The target was a SpoIIAA-like protein from Celeribacter, and the sequence used may represent a single domain of it.

Target sequence: MTVQTRIIDHGRLIFLRFTGVQTAASVETDIQNVRNLIGFRPDIPELVDLSDIIEDNIDYNGMRRLARIVNDQSLDSDFKKRIALYAPHESTFGSARMFSTLTELEEGNTVSQAFHTPEEALAWLGRPETRFEDLPDYDLIAAE

Its site was a largely helical surface with an adjoining loop, and the binder set against it was a three-helix miniprotein of 84 residues.

Starting binder: HYTKKEILEKLKKEFEELVEEFKKLDKKKHAEYKAKYETYLIDFLKDLAEELKEDGDYEDAKEAEEAIEKYEKELEEAKKELEK

The predicted pose of the binder on its target:
Amino acid sequence: MTVQTRIIDHGRLIFLRFTGVQTAASVETDIQNVRNLIGFRPDIPELVDLSDIIEDNIDYNGMRRLARIVNDQSLDSDFKKRIALYAPHESTFGSARMFSTLTELEEGNTVSQAFHTPEEALAWLGRPETRFEDLPDYDLIAAE
Amino acid sequence: HYTKKEILEKLKKEFEELVEEFKKLDKKKHAEYKAKYETYLIDFLKDLAEELKEDGDYEDAKEAEEAIEKYEKELEEAKKELEK
Repeated sequence: MTVQTRIIDHGRLIFLRFTGVQTAASVETDIQNVRNLIGFRPDIPELVDLSDIIEDNIDYNGMRRLARIVNDQSLDSDFKKRIALYAPHESTFGSARMFSTLTELEEGNTVSQAFHTPEEALAWLGRPETRFEDLPDYDLIAAE
Repeated sequence: HYTKKEILEKLKKEFEELVEEFKKLDKKKHAEYKAKYETYLIDFLKDLAEELKEDGDYEDAKEAEEAIEKYEKELEEAKKELEK
């Protein structure tokens, strides 16, 4: 069970990559640990790579708890925090889409969207790159 | 922040918008997305319908229940496509 999480580009972006089989409990733990990153601020946008997930076993109640966790982390932000979810596989996209809907409906300062391509996800975050490989510090992410 | 009626309307509108996206996918990809999303949507609507009944908003609860029935039928159709 693996997640990779890193603040990159001089504190301007949080990158997460989930792999393998994911459960509500494992994802909750990983998302809660984001605030423990050195240099974390509640308004740093997130790019979440879901392309290597084999299976997610997250029910509706689990998705609702995840949406609350991300909104709790952004409560102290003066601005909406953006979370872009890269989900090229259609089943994963369905999960990501519902997470985005629940995040919007929960009280908080997080907005989230699901995307089929890296280019769309990066553009929505206001990034100039069109591929994840072009992100600052990507060689450090790939070595892990 | 949102009333329960507003949430119901948003869910129905959002699903209609997604249906247009679904038309661009091949049938199997369409069914994968739809089955996953509708499973969550149905559970959300069931919670919403119960909350509306507790509030005494029986007309809105009936609307949510009608949406559940529609989406459950669509979910079964998507599951059949996946079994091919």

On the target, Tyr60, Met63, Met98, Leu102 and Leu105 supplied hydrophobic surface, while Asp56, Arg64, Glu90, Arg97 and Glu104 supplied charge. The binder faced them mainly with its first two helices. All structures and binding outcomes described here came from computational prediction, and none was measured. Each variant carried one substitution and was compared with its parent, the best design up to that point.

The first substitution, p.Ala78Val, lay in the binder's third helix, where alanine had no lasting contact with the target. Predicted affinity decreased, and the starting design remained the parent. Valine did not engage the target either, so direct contacts offered no explanation. Its β-branched side chain favors a helix less than alanine does, which may have mattered.

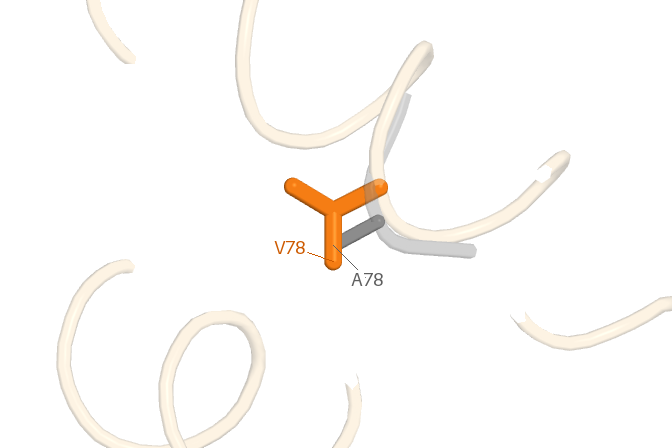
Close-up of p.Ala78Val with the old binder laid onto the new pose, the old side chain gray and the new one orange; target residues, blue in other close-ups, are too distant to appear. Each close-up shows one of several predicted models, with close polar atoms joined by dashes; the text goes by what most predictions agree on, which may be fewer bonds.

In the second helix, p.Leu41Met replaced a leucine that only grazed the target's Met98. This variant came out behind in the prediction and was dropped. Methionine made the same marginal contact, so its longer, more flexible chain apparently added nothing at the interface and may have fitted less well within the binder.

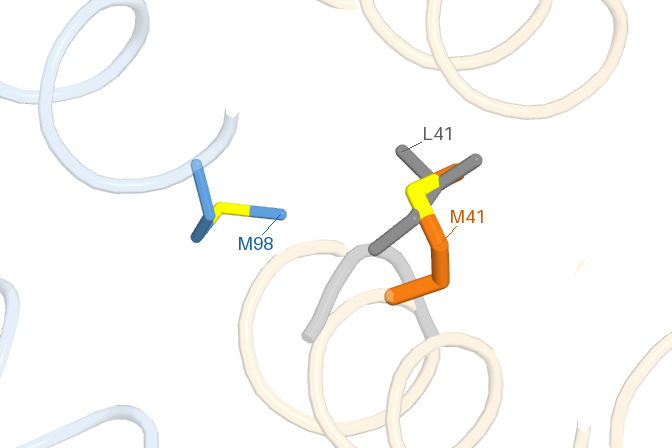
The p.Leu41Met substitution beside target Met98.

The substitution p.Tyr2Arg changed a loop residue near the binder's amino terminus, where tyrosine rested against target Leu105. Predicted affinity decreased sharply, and the tyrosine was kept. Arginine made only glancing contact with the target's Glu104 and Leu105, forming no salt bridge with the glutamate. A ring that covered hydrophobic surface had probably been traded for a charge without a firm partner.

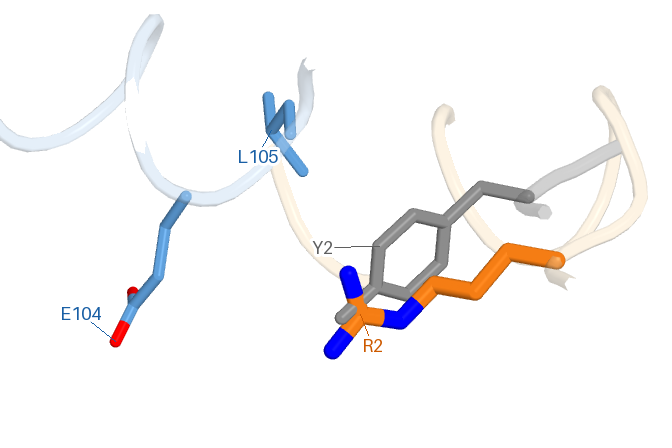
The p.Tyr2Arg substitution with target Glu104 and Leu105.

In the first helix, p.Glu14Tyr replaced a glutamate that formed a salt bridge with target Arg97 and lay against Thr101, to which it was hydrogen-bonded. The prediction put the variant far behind its parent. Tyrosine contacted the target's Arg97 and Met98 and made hydrogen bonds to the backbone of Gly94 and Met98. These new interactions seemingly could not repay the loss of the charge pair and the bond to Thr101, a reminder that a side chain can find new partners and still suit its place less well.

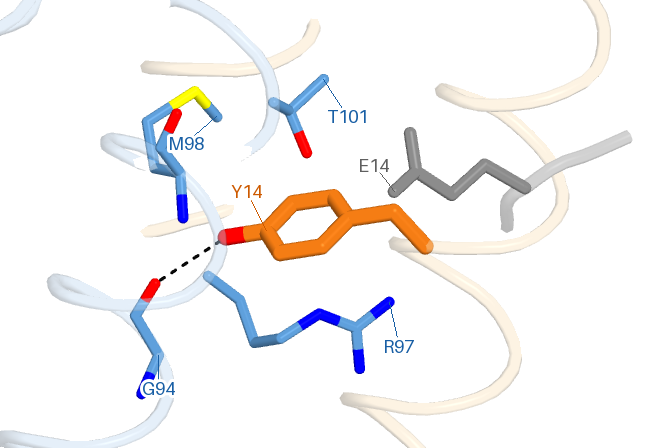
Target Gly94, Arg97, Met98 and Thr101 around p.Glu14Tyr.

Next came p.Phe44Met, at a second-helix position where phenylalanine lay against target Tyr60, Leu102 and Leu105. Predicted affinity decreased, leaving the parent in place. Methionine still reached Tyr60 and Leu102 but no longer Leu105. That missing contact was not necessarily the cause, since a flexible, unbranched chain may also have filled this hydrophobic patch less snugly and cost more to hold still.

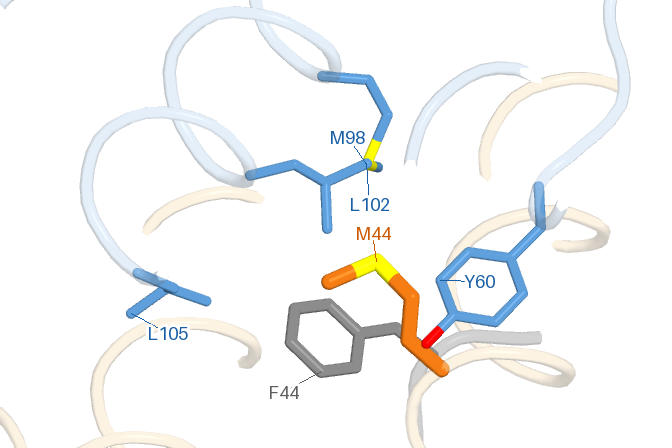
The p.Phe44Met substitution among target Tyr60, Met98, Leu102 and Leu105.

One helical turn away, p.Tyr40Ile removed a tyrosine that hydrogen-bonded to the backbone of target Ile58 and touched Asp59, Tyr60, Met63, Ser95 and Met98. Predicted affinity was essentially unchanged, and the substitution was not carried forward. Isoleucine lost the hydrogen bond but retained contact with the target's Tyr60, Met63 and Met98. This suggested that fitting against those hydrophobic side chains was much of what the position contributed.

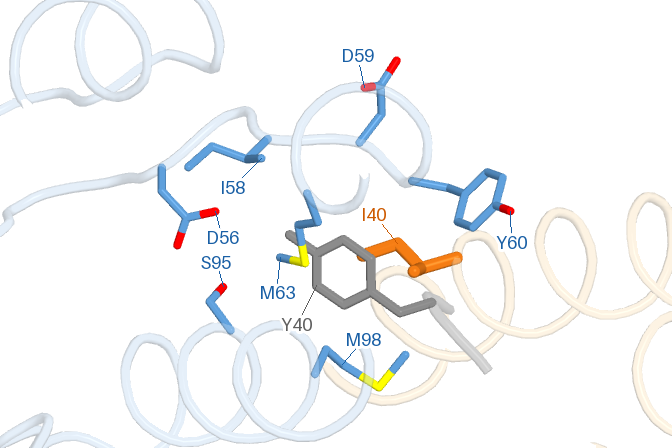
The p.Tyr40Ile substitution with target residues including Ile58, Tyr60, Met63 and Met98.

The same tyrosine, spanning the target's loop and its Met63 and Met98, was replaced in p.Tyr40Trp. The variant came out behind in the prediction and was set aside. Tryptophan lay against target Tyr60 and Met98 but lacked both the backbone hydrogen bond and the contact with Met63. Because isoleucine had managed without that bond, the likelier difficulty was a bulky indole that could not settle in near Met63.

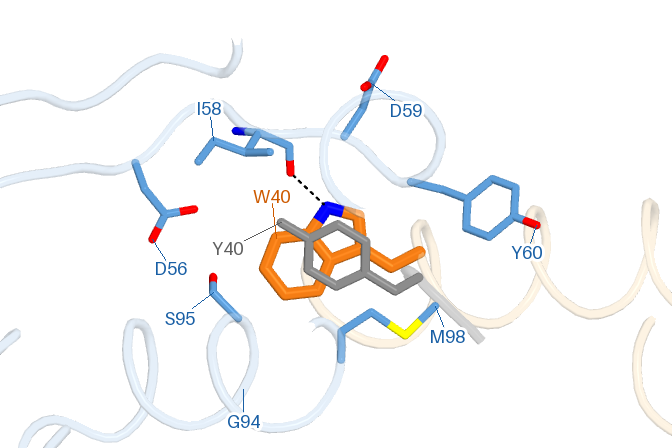
The p.Tyr40Trp substitution with target residues including Ile58, Tyr60, Ser95 and Met98.

With p.Leu41Ile, the leucine that brushed target Met98 was exchanged for its isomer. Predicted affinity decreased, so leucine stayed. Isoleucine had no persistent contact with the target. As the two residues share their size and hydrophobic character, the result pointed to shape: branching closer to the backbone may have disturbed the helix or its packing.

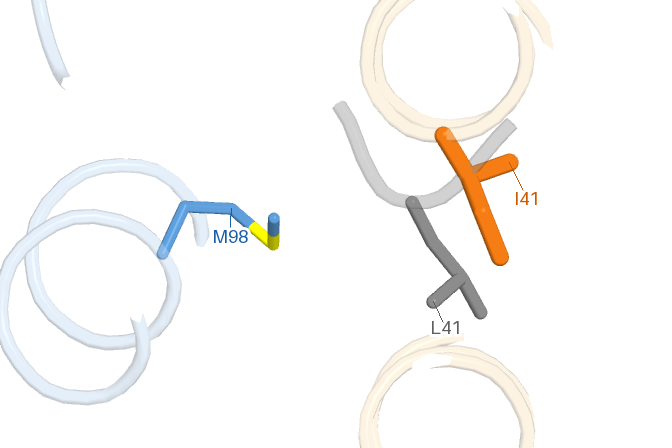
Target Met98 near p.Leu41Ile.

The substitution p.Lys10Tyr fell in the first helix, where lysine lay along target Glu104 and Leu105 and formed a salt bridge with the former. Predicted affinity increased, and this variant became the parent. Tyrosine gave up the salt bridge but kept both neighbors and also reached target Thr101. Elsewhere, the binder's Asp47 and Glu51 formed salt bridges with target Arg64. A broad, rigid ring plausibly covered this stretch of target helix better than a mobile lysine, although the distant charge pairs may also have contributed.

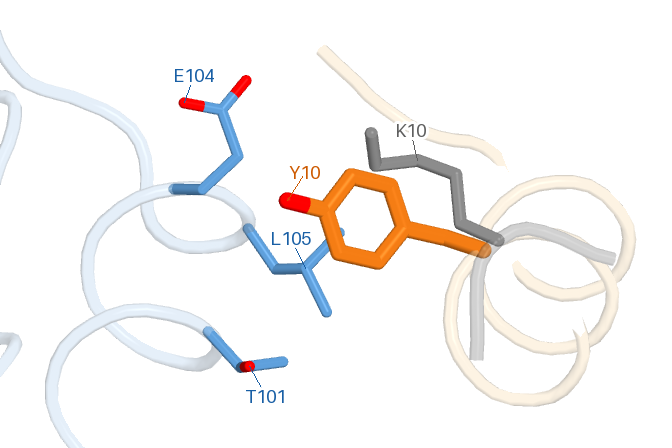
The p.Lys10Tyr substitution with target Thr101, Glu104 and Leu105.

On the parent now carrying Tyr10, p.Leu41Phe put an aromatic ring where leucine had skimmed target Met98. The variant finished behind in the prediction and was not kept. Phenylalanine did make fuller contact with Met98, but binder Glu21 lost a salt bridge to target Arg97, and binder Tyr33 left target Phe93 and Gly94. The larger side chain may have gained its own contact at the expense of the surrounding fit.

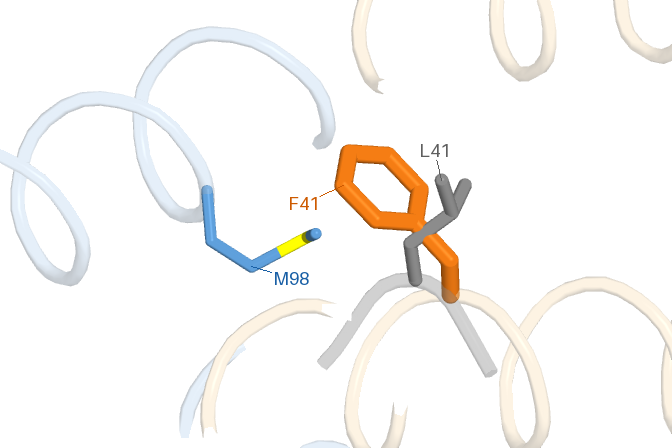
The p.Leu41Phe substitution next to target Met98.

In p.Phe44Gly, the side chain that met target Tyr60, Leu102 and Leu105 was removed altogether. There was a large decrease in predicted affinity. Glycine retained just a faint contact with Tyr60. The substitution probably left the hydrophobic patch uncovered, and glycine's backbone freedom may also have weakened the second helix.

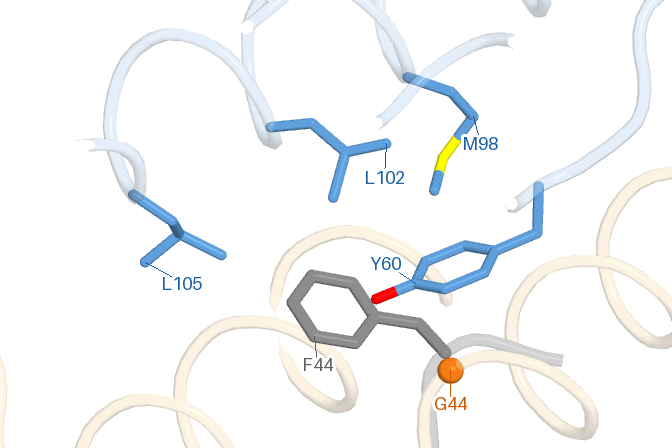
Target Tyr60, Met98, Leu102 and Leu105 around p.Phe44Gly.

Earlier in that helix, p.Glu32His replaced a glutamate that sat against target Glu90 in the parent. This variant came out far behind in the prediction and was discarded. Histidine made only slight contact with target Glu55, while binder Tyr10 lost touch with target Glu104 and binder Glu21 lost its salt bridge to target Arg97. Separating two acidic residues might have been expected to help, so the local contacts did not explain the result well.

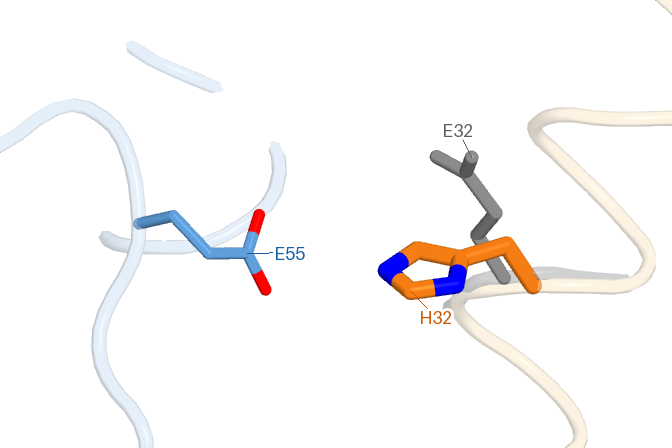
The p.Glu32His substitution and target Glu55, with the old binder laid onto the new pose.

The substitution p.Phe44Thr placed a small, polar, β-branched residue where the ring had covered target Tyr60, Leu102 and Leu105. Predicted affinity decreased steeply. The binder could not be placed reliably on the target, so no new contacts could be described. Threonine was presumably too short and too polar for this patch.

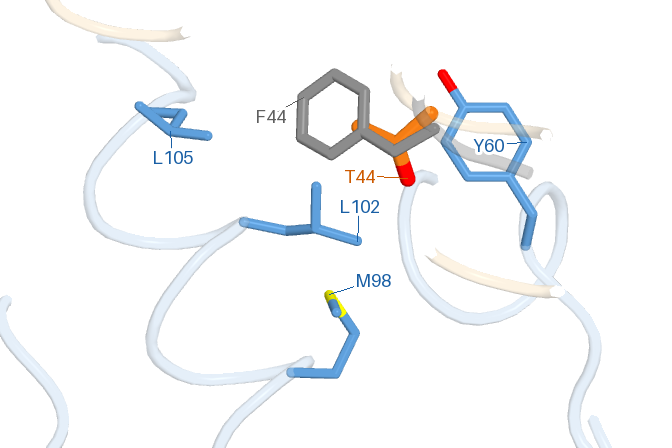
The p.Phe44Thr substitution shown with target Tyr60, Met98, Leu102 and Leu105.

With p.Phe44Asp, a carboxylate took the place of that same ring, opposite the target's tyrosine and leucines. The prediction left this variant far behind as well. Its bound arrangement was again too uncertain to interpret. Burying a charge against nonpolar side chains means stripping away water without supplying a partner, which probably added to the cost of losing the ring.

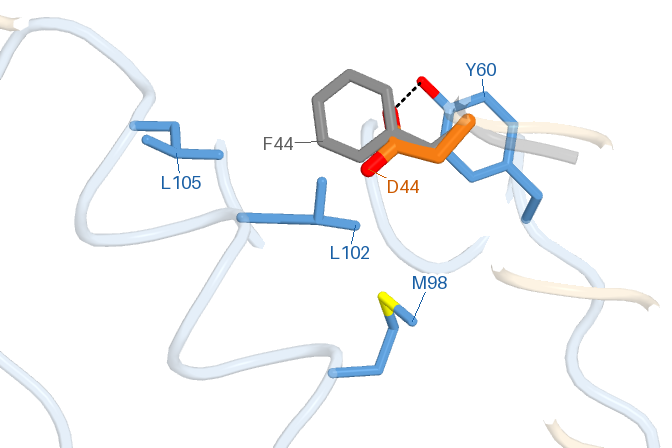
The p.Phe44Asp substitution shown with target Tyr60, Met98, Leu102 and Leu105.

Another variant, p.Phe44Leu, set a branched aliphatic side chain where phenylalanine touched target Tyr60, Leu102 and Leu105. It came out about level in the prediction, and the parent kept phenylalanine. Leucine contacted Tyr60 and Leu102 but not Leu105, just as methionine had. Neither aromaticity nor reaching Leu105 therefore seemed essential here. Leucine's more compact, less flexible shape might explain why it fared differently from methionine, though the two were tried on different parents.

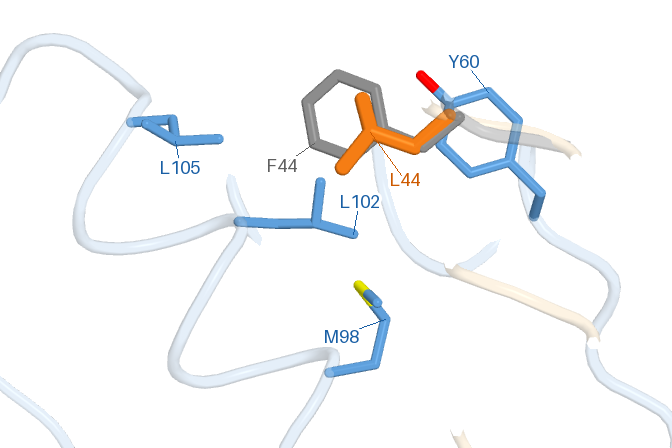
The p.Phe44Leu substitution among target Tyr60, Met98, Leu102 and Leu105.

In the third helix, p.Lys70Glu reversed the charge of a residue that had no stable contact with the target. The variant came out ahead in the prediction and became the parent, carrying both Tyr10 and Glu70. Glutamate likewise stayed clear of the target, and no contacts were gained or lost elsewhere, so the interface gave no explanation. An effect on the binder's own charge balance was possible but unproven.

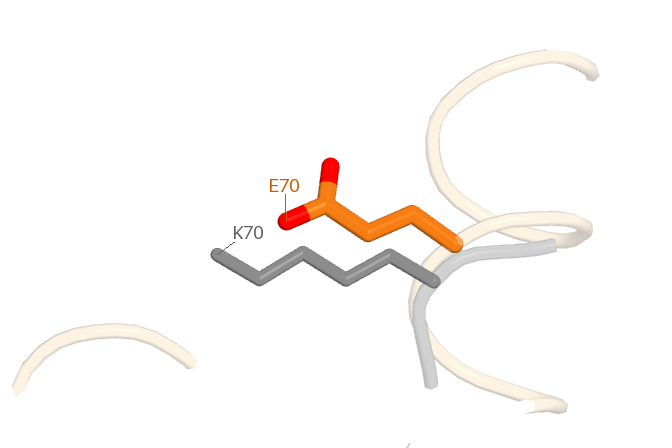
Close-up of p.Lys70Glu, with no target residue near enough to be drawn.

The substitution p.Tyr10Ile then replaced the ring lying across target Thr101, Glu104 and Leu105. Predicted affinity decreased greatly, and tyrosine was retained. Isoleucine scarcely reached Thr101 and Leu105. Hydrogen bonds from binder His30 to target Glu90 and from binder Tyr37 to target Thr101 also disappeared. Hydrophobicity alone seemed insufficient here, since both lysine and tyrosine had offered a reach that isoleucine lacked.

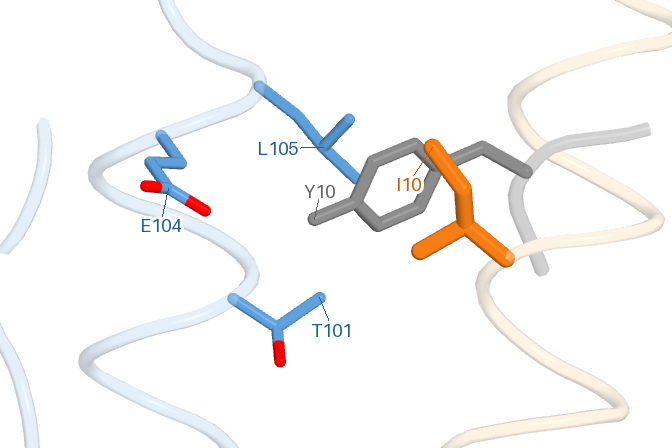
Target Thr101, Glu104 and Leu105 beside p.Tyr10Ile.

In p.Leu41Tyr, a phenol ring replaced the leucine, which in this parent rested against target Met98. The variant fell far behind in the prediction and was not adopted. Tyrosine also contacted Met98, but binder Tyr2 parted from target Glu104 and binder Tyr10 from target Thr101. Together with methionine, isoleucine and phenylalanine, this suggested a space suited to leucine's shape, in which a large ring with a polar hydroxyl was especially awkward.

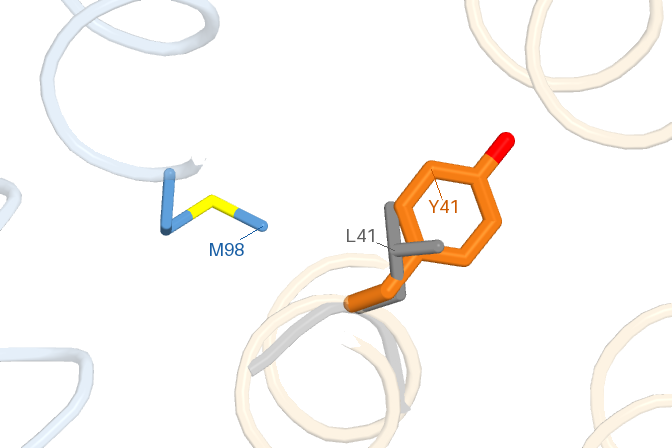
The p.Leu41Tyr substitution beside target Met98.

The best design overall carried p.Lys10Tyr and p.Lys70Glu. It came out far ahead of the starting binder in the prediction, and its interface was modelled with confidence.

Final binder: HYTKKEILEYLKKEFEELVEEFKKLDKKKHAEYKAKYETYLIDFLKDLAEELKEDGDYEDAKEAEEAIEEYEKELEEAKKELEK

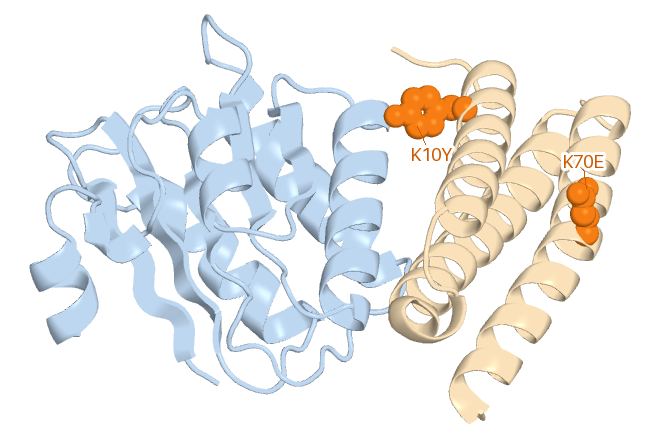
The whole final complex, with the target pale blue, the binder pale orange and the changed side chains, Tyr10 and Glu70, as orange spheres.

The predictions favored a binder that covered the target's hydrophobic surface with closely fitting side chains. Binder position 44 needed a substantial nonpolar residue, phenylalanine or leucine, against target Tyr60 and Leu102. Position 40 accepted tyrosine or isoleucine, both of which reached target Tyr60, Met63 and Met98, while position 41 did best with leucine. Tyrosines were preferred at binder positions 2 and 10, over the target helix bearing Thr101, Glu104 and Leu105. The binder's Tyr33 and Tyr37 also lay along that helix in the model, though neither was varied.

Around these contacts, the favored design matched the target's charges: binder Glu14 and Glu21 paired with Arg97, binder Lys36 with Asp56, and binder Asp47 and Glu51 with Arg64. Of these, only Glu14 was tested directly. Glutamate was also preferred at binder positions 32 and 70, and alanine at 78, for reasons the contacts left unclear. On the binder, the predictions argued against glycine, polar residues or methionine at 44, tryptophan at 40, any of the tested replacements for Leu41, isoleucine at 10, arginine at 2, and trading the charge of Glu14 for an aromatic ring.